The target is methylated-DNA--[protein]-cysteine S-methyltransferase.

Target sequence: MQSKSFYAKVYKIVSKIPKGKVATYQTIARLAGSPGAARAVGTAMKNNPDMKTIPCHRVVGSDGKMRGYSAGIGIITKIQMLKAEGVDIVGDRAQLQTSAWKT

Starting antibody Fv, numbered sequentially along each chain: VH: EVQLVESGGGLVKPGGSLRLSCAASGFTFSYSVMHWVRQTPEKRLEWVATISDSGRYIYFPDSVKGRFTISRDNAKNSLYLQMNSLRAEDTAVYYCARPSVLVNPGHSLFLDVWGQGTTVTVSS VL: DIVMTQTPLSLSVTPGQPASISCKSSQRLTGGFGSSFFNWYLQKPGQSPQLLIYYASSRASGVPDRFSGSGSGTDFTLKISRVEAEDVGVYYCMQMFQVPLTFGGGTKVEIK

Predicted structure:
């Protein structure tokens, strides 16, 4: 499936997402060199080895919806963390027009 | 004044079902994550369920998963807990609770406002 | 599951004297939100639990400054600098670091 170097790239890119911004799985996959690998980015987020330094809660679906989170109360914690960081959340969706990370 | 009022408790036989309600007032219910927490006769506190403001995300501990269902009606400012296949160990006072208002939402889901509780007794 | 162990189980305090309650978690509450996912509650006789301390050390609205929380990792402490009659009840610690969310067994505080 995806190589160790791909997952290392994903974690490095995700680590750069600023507080108050989000990126889509598709954007992370493209930046990691594999534009069709959004699902593999999702797997990398699920298996995040260090949530302290790799802010996987800042990775969302292309529709702004949350797909998963492994800490606290799952997706609910992810939404609350994003709100606290200044991400614009309406109806459980991150508002990409205002909160998407501009790479 | 923020208020949470639970109702629907009572005596039920093992294997039975019961539906609890929580009526909310004094805040914008549709913006709030909601919780159910129970207190056993031994005074232990146990988390039972959490539901997101939209109702889309729901979490349970393994002890009640598959037997309990949580839901909400934002138009009626009401939270519900459907309890099926009840067991003696489900005997408790059931509280609904909400976290702090959104002025400090993100780093904690701490249970700030609690209702007065409704008593569920599961006994032969 | 994270087990939260409180000591002592009960405490009898002369009014005006200090009290200290310990809570230990069975694993470190580490990460970007370690001790910030730790709370203290007081349940006064005949009442529902009320939030005292959130984020391990922050007092909830209306909580007197004689209450203070401290700790990180696995070891957390609640201190009451001068116990008053209104402080009687059962004190519970709680972790919200991961599901299932769990509480300590409680510490009963009485006045003597």

Every structure and outcome here comes from computational prediction rather than measurement.

## Variant 1

Once heavy-chain arginine 56 to serine and leucine 102 to lysine are introduced, the antibody is predicted to bind more tightly, and it becomes the baseline. Arg56 forms a salt bridge with target Asp92 but also sits near the positive target Arg93, while Ser56 only grazes Asp92. Relief of that repulsion may outweigh the lost bridge. Position 102 has no steady contact either way, though a contribution cannot be excluded.

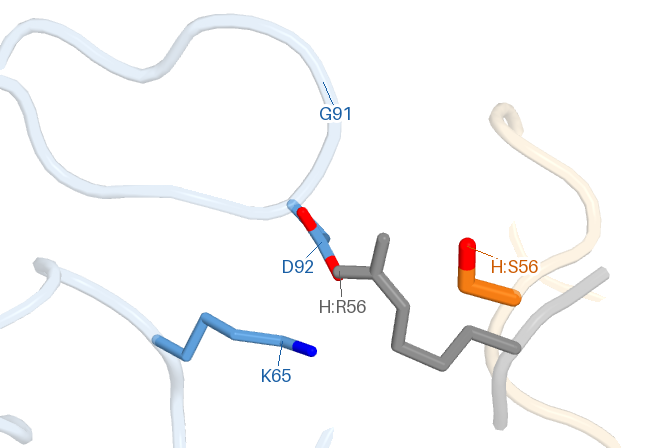
Heavy-chain arginine 56 to serine, old side chain gray and new orange, with target Lys65, Gly91 and Asp92 in blue. Dashes in these pictures mark polar contacts in a single prediction; the discussion ignores those that don't recur across predictions.

## Variant 2

The binder bearing heavy-chain leucine 109 to phenylalanine and light-chain glycine 32 to lysine is predicted to fall far short of the baseline. Leu109 rests against target Ile73, Ile76, Thr77 and Gln80, and Gly32 shares a backbone hydrogen bond with target Lys52. That bond may depend on glycine's flexibility, but the variant has no reliable pose, and neither swap can be singled out.

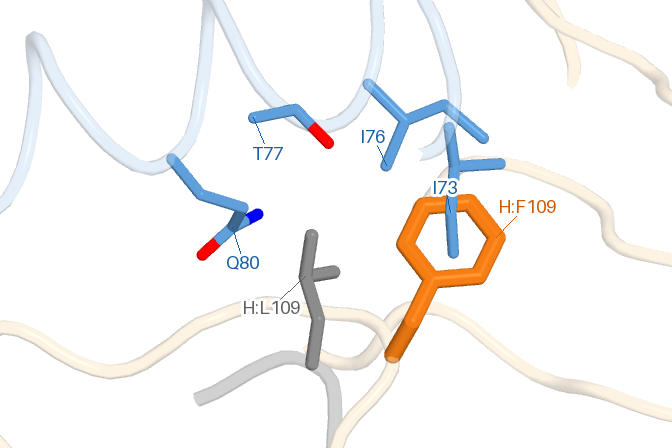
Heavy-chain leucine 109 to phenylalanine, laid onto the earlier pose, with target Ile73, Ile76, Thr77 and Gln80.

## Variant 3

Heavy-chain tyrosine 59 to phenylalanine and light-chain phenylalanine 33 to glycine are expected to weaken binding. Without its hydroxyl, Phe59 loses the hydrogen bond to the target Ile75 backbone, though it still meets Ile73 and Ile76. Gly33 gives up the packing against target Met81. Heavy-chain Leu109 also leaves target Ile76 and Gln80, and light-chain Val99 loses its backbone bond to target Gly72.

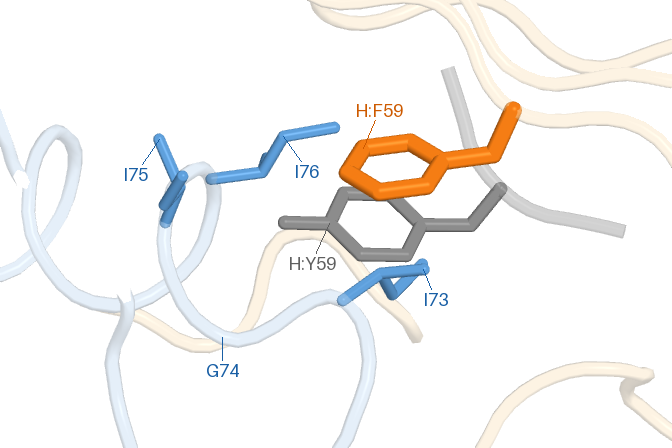
Heavy-chain tyrosine 59 to phenylalanine, with target Ile73, Gly74, Ile75 and Ile76.

## Variant 4

In a word, the prediction for heavy-chain isoleucine 51 to leucine with light-chain phenylalanine 33 to glycine is worse. Either residue at heavy-chain 51 only brushes target Ile76. Gly33 again loses target Met81, and heavy-chain Leu109 loses target Ile76. Two setbacks sharing this glycine suggest that the ring matters.

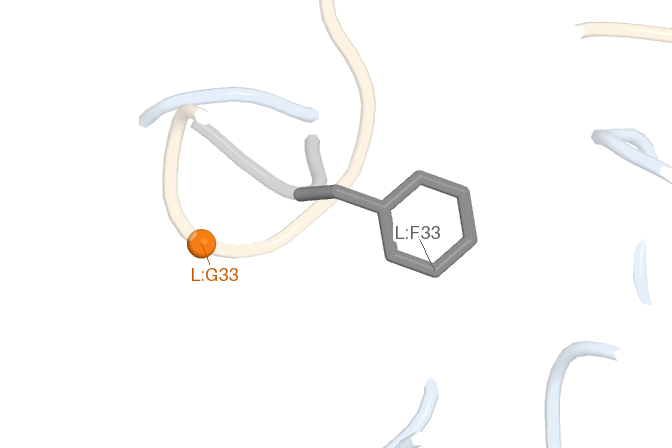
Light-chain phenylalanine 33 to glycine, the old binder laid onto the new pose, with no target residue close enough to draw.

## Variant 5

Here is the call for heavy-chain tyrosine 57 to lysine and leucine 109 to threonine: predicted binding is sharply down. In the baseline, Tyr57 lies against target Ile75, Ile76, Ile79 and Asp92, and Leu109 also covers Ile76. Making both more polar plausibly deprives this hydrophobic patch of partners, although the model cannot place the variant with confidence.

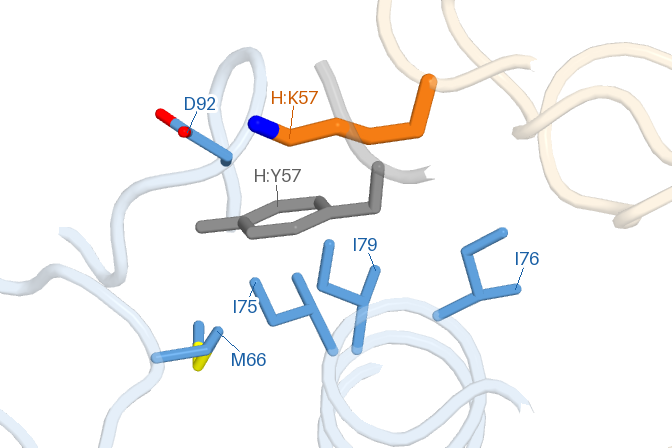
Heavy-chain tyrosine 57 to lysine, with target Ile75, Ile76, Ile79 and Asp92.

## Variant 6

Once light-chain methionine 96 to valine and glutamine 98 to methionine are introduced, modelled binding becomes far weaker. Met96 sits against target Ile73, and Gln98 skims target Gly72. The swaps may disturb the loop through which light-chain Phe97 and Val99 make backbone bonds to Gly72, but no dependable pose confirms this.

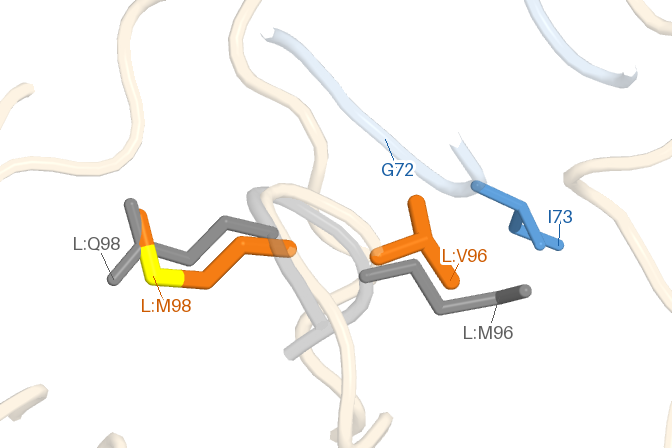
Light-chain methionine 96 to valine and glutamine 98 to methionine, with target Gly72 and Ile73.

## Variant 7

The binder bearing heavy-chain histidine 107 to phenylalanine and light-chain glycine 31 to lysine outperforms the baseline in prediction and replaces it. His107 has no steady partner, whereas Phe107 settles against target Gln80 and Met81. Lys31 makes no lasting contact, so the more hydrophobic ring is the likelier contributor, though it is not tested alone. Heavy-chain Val33 also reaches target Gln80, heavy-chain Ser56 hydrogen-bonds to target Asp92, and light-chain Phe33 gains target Met51.

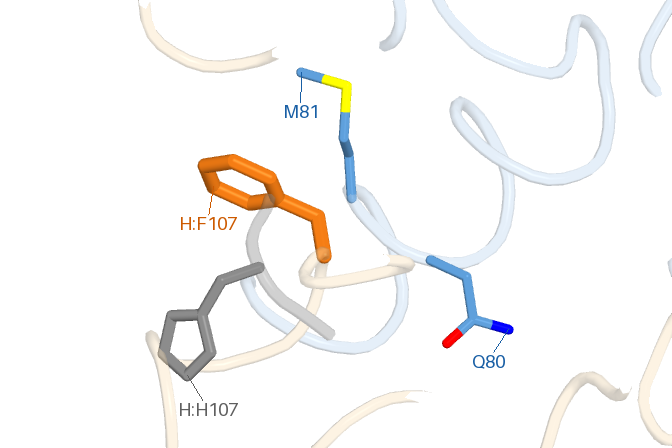
Heavy-chain histidine 107 to phenylalanine, the old binder laid onto the new pose, with target Gln80 and Met81.

## Variant 8

Light-chain methionine 96 to leucine and phenylalanine 97 to glutamine are expected to leave the binder far less potent. Gln97 keeps the backbone bond to target Gly72, and position 96 is marginal before and after, so local contacts explain little. The pose shifts, however, separating heavy-chain Leu109 from target Thr77 and light-chain Phe33 from target Met51.

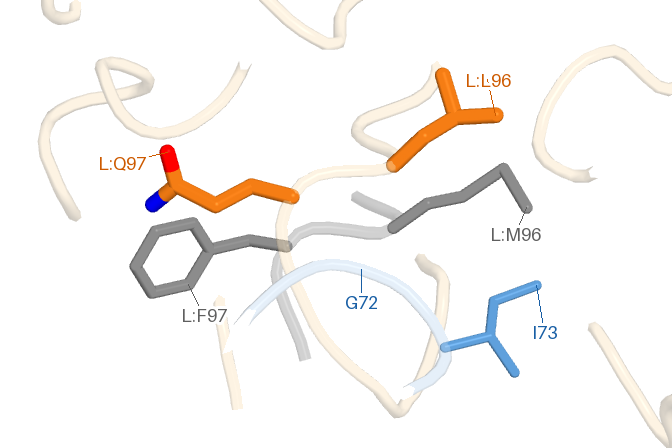
Light-chain phenylalanine 97 to glutamine and methionine 96 to leucine, with target Gly72 and Ile73.

## Variant 9

In short, the prediction for heavy-chain isoleucine 51 to histidine and leucine 109 to isoleucine is much worse. In a shifted pose, Ile109 keeps target Thr77 and Gln80 but loses Ile73 and Ile76, while His51 drops a faint contact with target Ile76. Either the altered branching at 109 or a polar ring at 51 could be reshaping a loop.

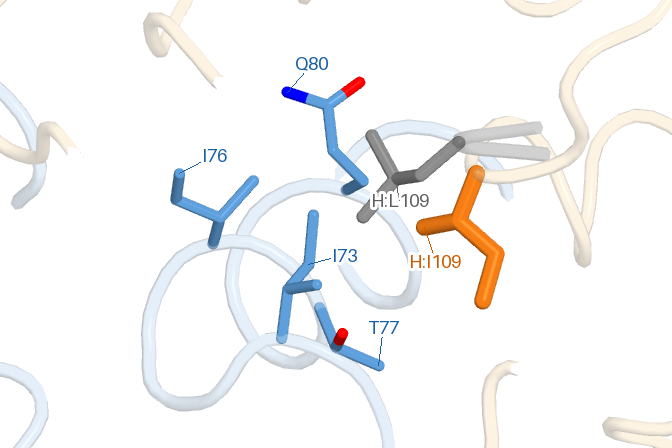
Heavy-chain leucine 109 to isoleucine, with target Ile73, Ile76, Thr77 and Gln80.

## Variant 10

The call for heavy-chain tyrosine 59 to tryptophan and light-chain glycine 32 to methionine is a steep drop in computed binding. Tyr59 fits against target Ile73, Gly74 and Ile76 while bonding to the Ile75 backbone, and Gly32 just reaches target Met51. Added bulk could crowd either site, but no trustworthy pose emerges.

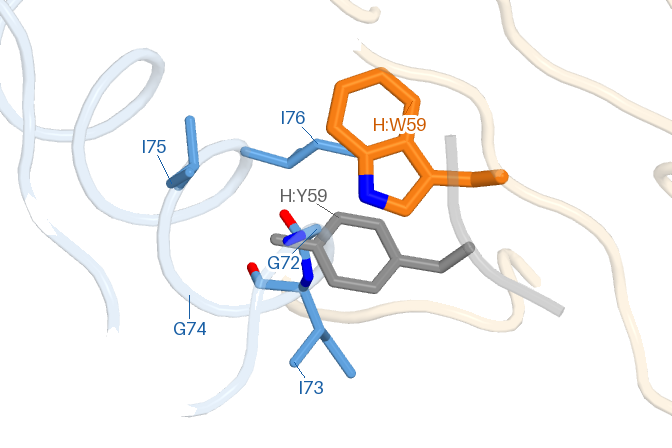
Heavy-chain tyrosine 59 to tryptophan, with target Gly72 through Ile76.

## Variant 11

Once heavy-chain serine 56 to lysine and phenylalanine 107 to asparagine are introduced, predicted binding becomes much weaker, and the pose is uncertain. The swaps remove the hydroxyl that bonds to target Asp92 and the ring that covers target Gln80 and Met81. Lysine may also restore repulsion near target Arg93.

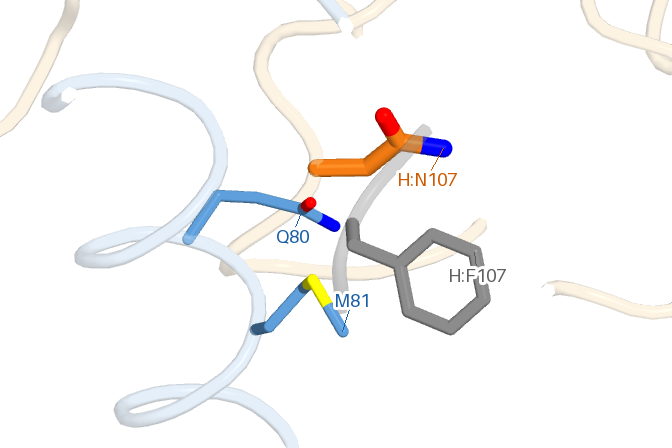
Heavy-chain phenylalanine 107 to asparagine, with target Gln80 and Met81.

## Variant 12

The binder bearing heavy-chain proline 99 to glutamate is predicted to outperform the baseline, and this lone swap is kept. Pro99 has no stable contact, whereas Glu99 hydrogen-bonds to target Gln80. Heavy-chain Val101 also meets Gln80, and light-chain Lys31 gains packing and a backbone bond with target Met51, although heavy-chain Leu109 leaves target Ile73 and Ile76. The benefit may come from the new bond or from freeing the loop of proline's constraint.

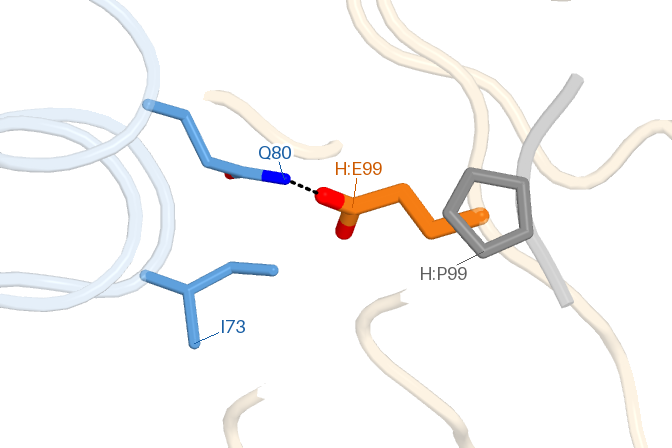
Heavy-chain proline 99 to glutamate, with target Ile73 and Gln80.

## Variant 13

Heavy-chain leucine 109 to phenylalanine and light-chain phenylalanine 37 to tryptophan are expected to make the binder more potent, and both join the baseline. Leu109 by now only grazes the target, while Phe109 presses against target Thr77 and Met81. Trp37 extends its predecessor's contact with target Gly72 to Ala71 and Thr77, so the larger rings seem to fill spare room.

Heavy-chain Phe107 trades target Thr77 for Glu85, light-chain Phe33 gains target Lys52, and heavy-chain Glu99 loses its bond to target Gln80. The contrast with variant 2 suggests that Phe109's value depends on the accompanying swap or the surrounding loop.

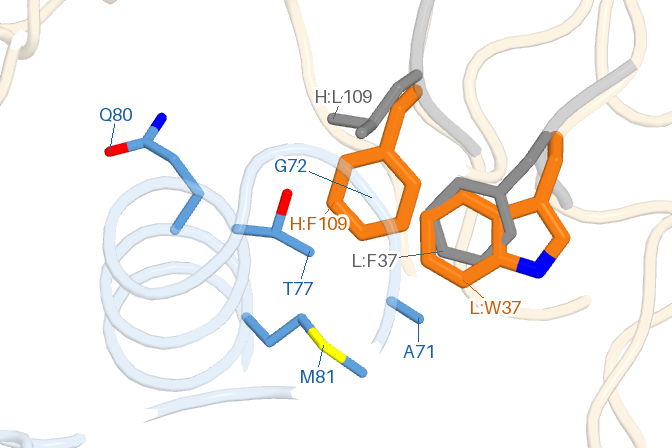
Light-chain phenylalanine 37 to tryptophan and heavy-chain leucine 109 to phenylalanine, with target Ala71, Gly72, Thr77, Gln80 and Met81.

## Variant 14

In a word, the prediction for light-chain lysine 31 to glycine and methionine 96 to histidine is neutral, so the baseline stands. Gly31 retains the backbone bond to target Met51 but loses the packing there and a hydrogen bond to target Ser70. New packing of His96 against target Ile73 and light-chain Trp37 against target Met81 may compensate.

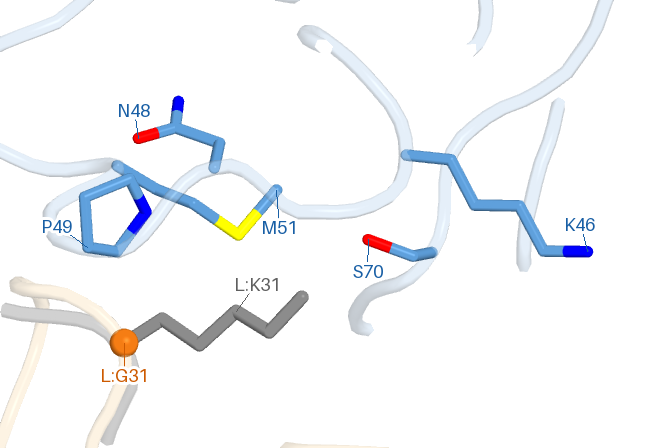
Light-chain lysine 31 to glycine, with target Lys46, Asn48, Pro49, Met51 and Ser70.

## Variant 15

Here is the call for heavy-chain tyrosine 31 to histidine and light-chain phenylalanine 33 to tyrosine: predicted binding is about flat, and neither is kept. His31 loses only a glancing contact with target Gln80. Tyr33 preserves the packing against target Met51, Lys52 and Met81 and adds a bond to the Met51 backbone, perhaps offset by the cost of taking its hydroxyl out of water.

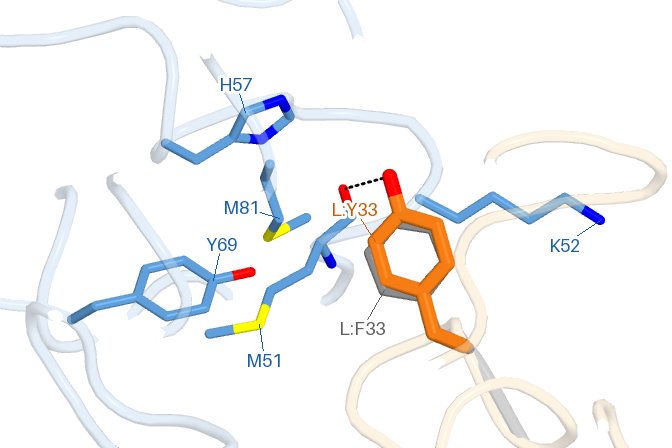
Light-chain phenylalanine 33 to tyrosine, with target Met51, Lys52, His57, Tyr69 and Met81.

## What the target wants

Variant 13 is the best design, predicted to bind far better than the start and with a confident interface. It carries heavy-chain Ser56, Glu99, Lys102, Phe107 and Phe109, with light-chain Lys31 and Trp37.

Final sequence: VH: EVQLVESGGGLVKPGGSLRLSCAASGFTFSYSVMHWVRQTPEKRLEWVATISDSGSYIYFPDSVKGRFTISRDNAKNSLYLQMNSLRAEDTAVYYCARESVKVNPGFSFFLDVWGQGTTVTVSS VL: DIVMTQTPLSLSVTPGQPASISCKSSQRLTKGFGSSWFNWYLQKPGQSPQLLIYYASSRASGVPDRFSGSGSGTDFTLKISRVEAEDVGVYYCMQMFQVPLTFGGGTKVEIK

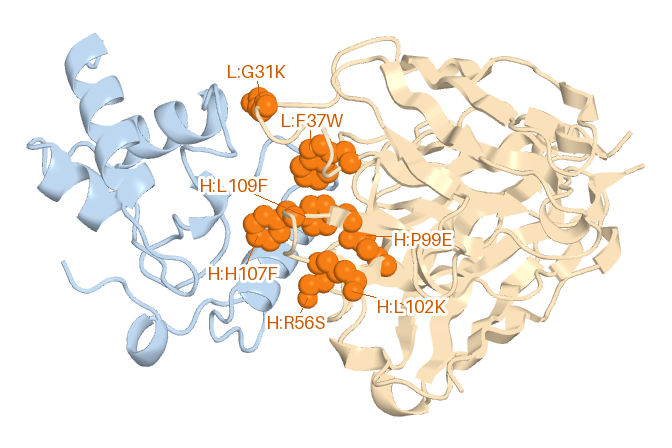
The final complex, target pale blue and binder pale orange, with side chains that differ from the start as orange spheres.

The predictions favor aromatic cover for the target's hydrophobic stretch from Ile73 to Met81. Heavy-chain Tyr57 and Tyr59 cover its isoleucines, with the Tyr59 hydroxyl reaching the backbone. Heavy-chain Phe107 and Phe109 and light-chain Trp37 surround target Thr77 and Met81, and phenylalanine or tyrosine at light-chain 33 bridges to target Met51. Among polar features, they favor a small, neutral side chain at heavy-chain 56 beside target Asp92, glutamate over proline at heavy-chain 99, and light-chain backbone bonds to target Met51 and Gly72.

They disfavor glycine at light-chain 33, bulk at light-chain 32, replacing heavy-chain Tyr59, and polar residues at heavy-chain 57, 107 or 109. Double swaps within light-chain 96 to 98 also fare badly. All these cautions come from paired swaps, so the cost at any single position remains an inference.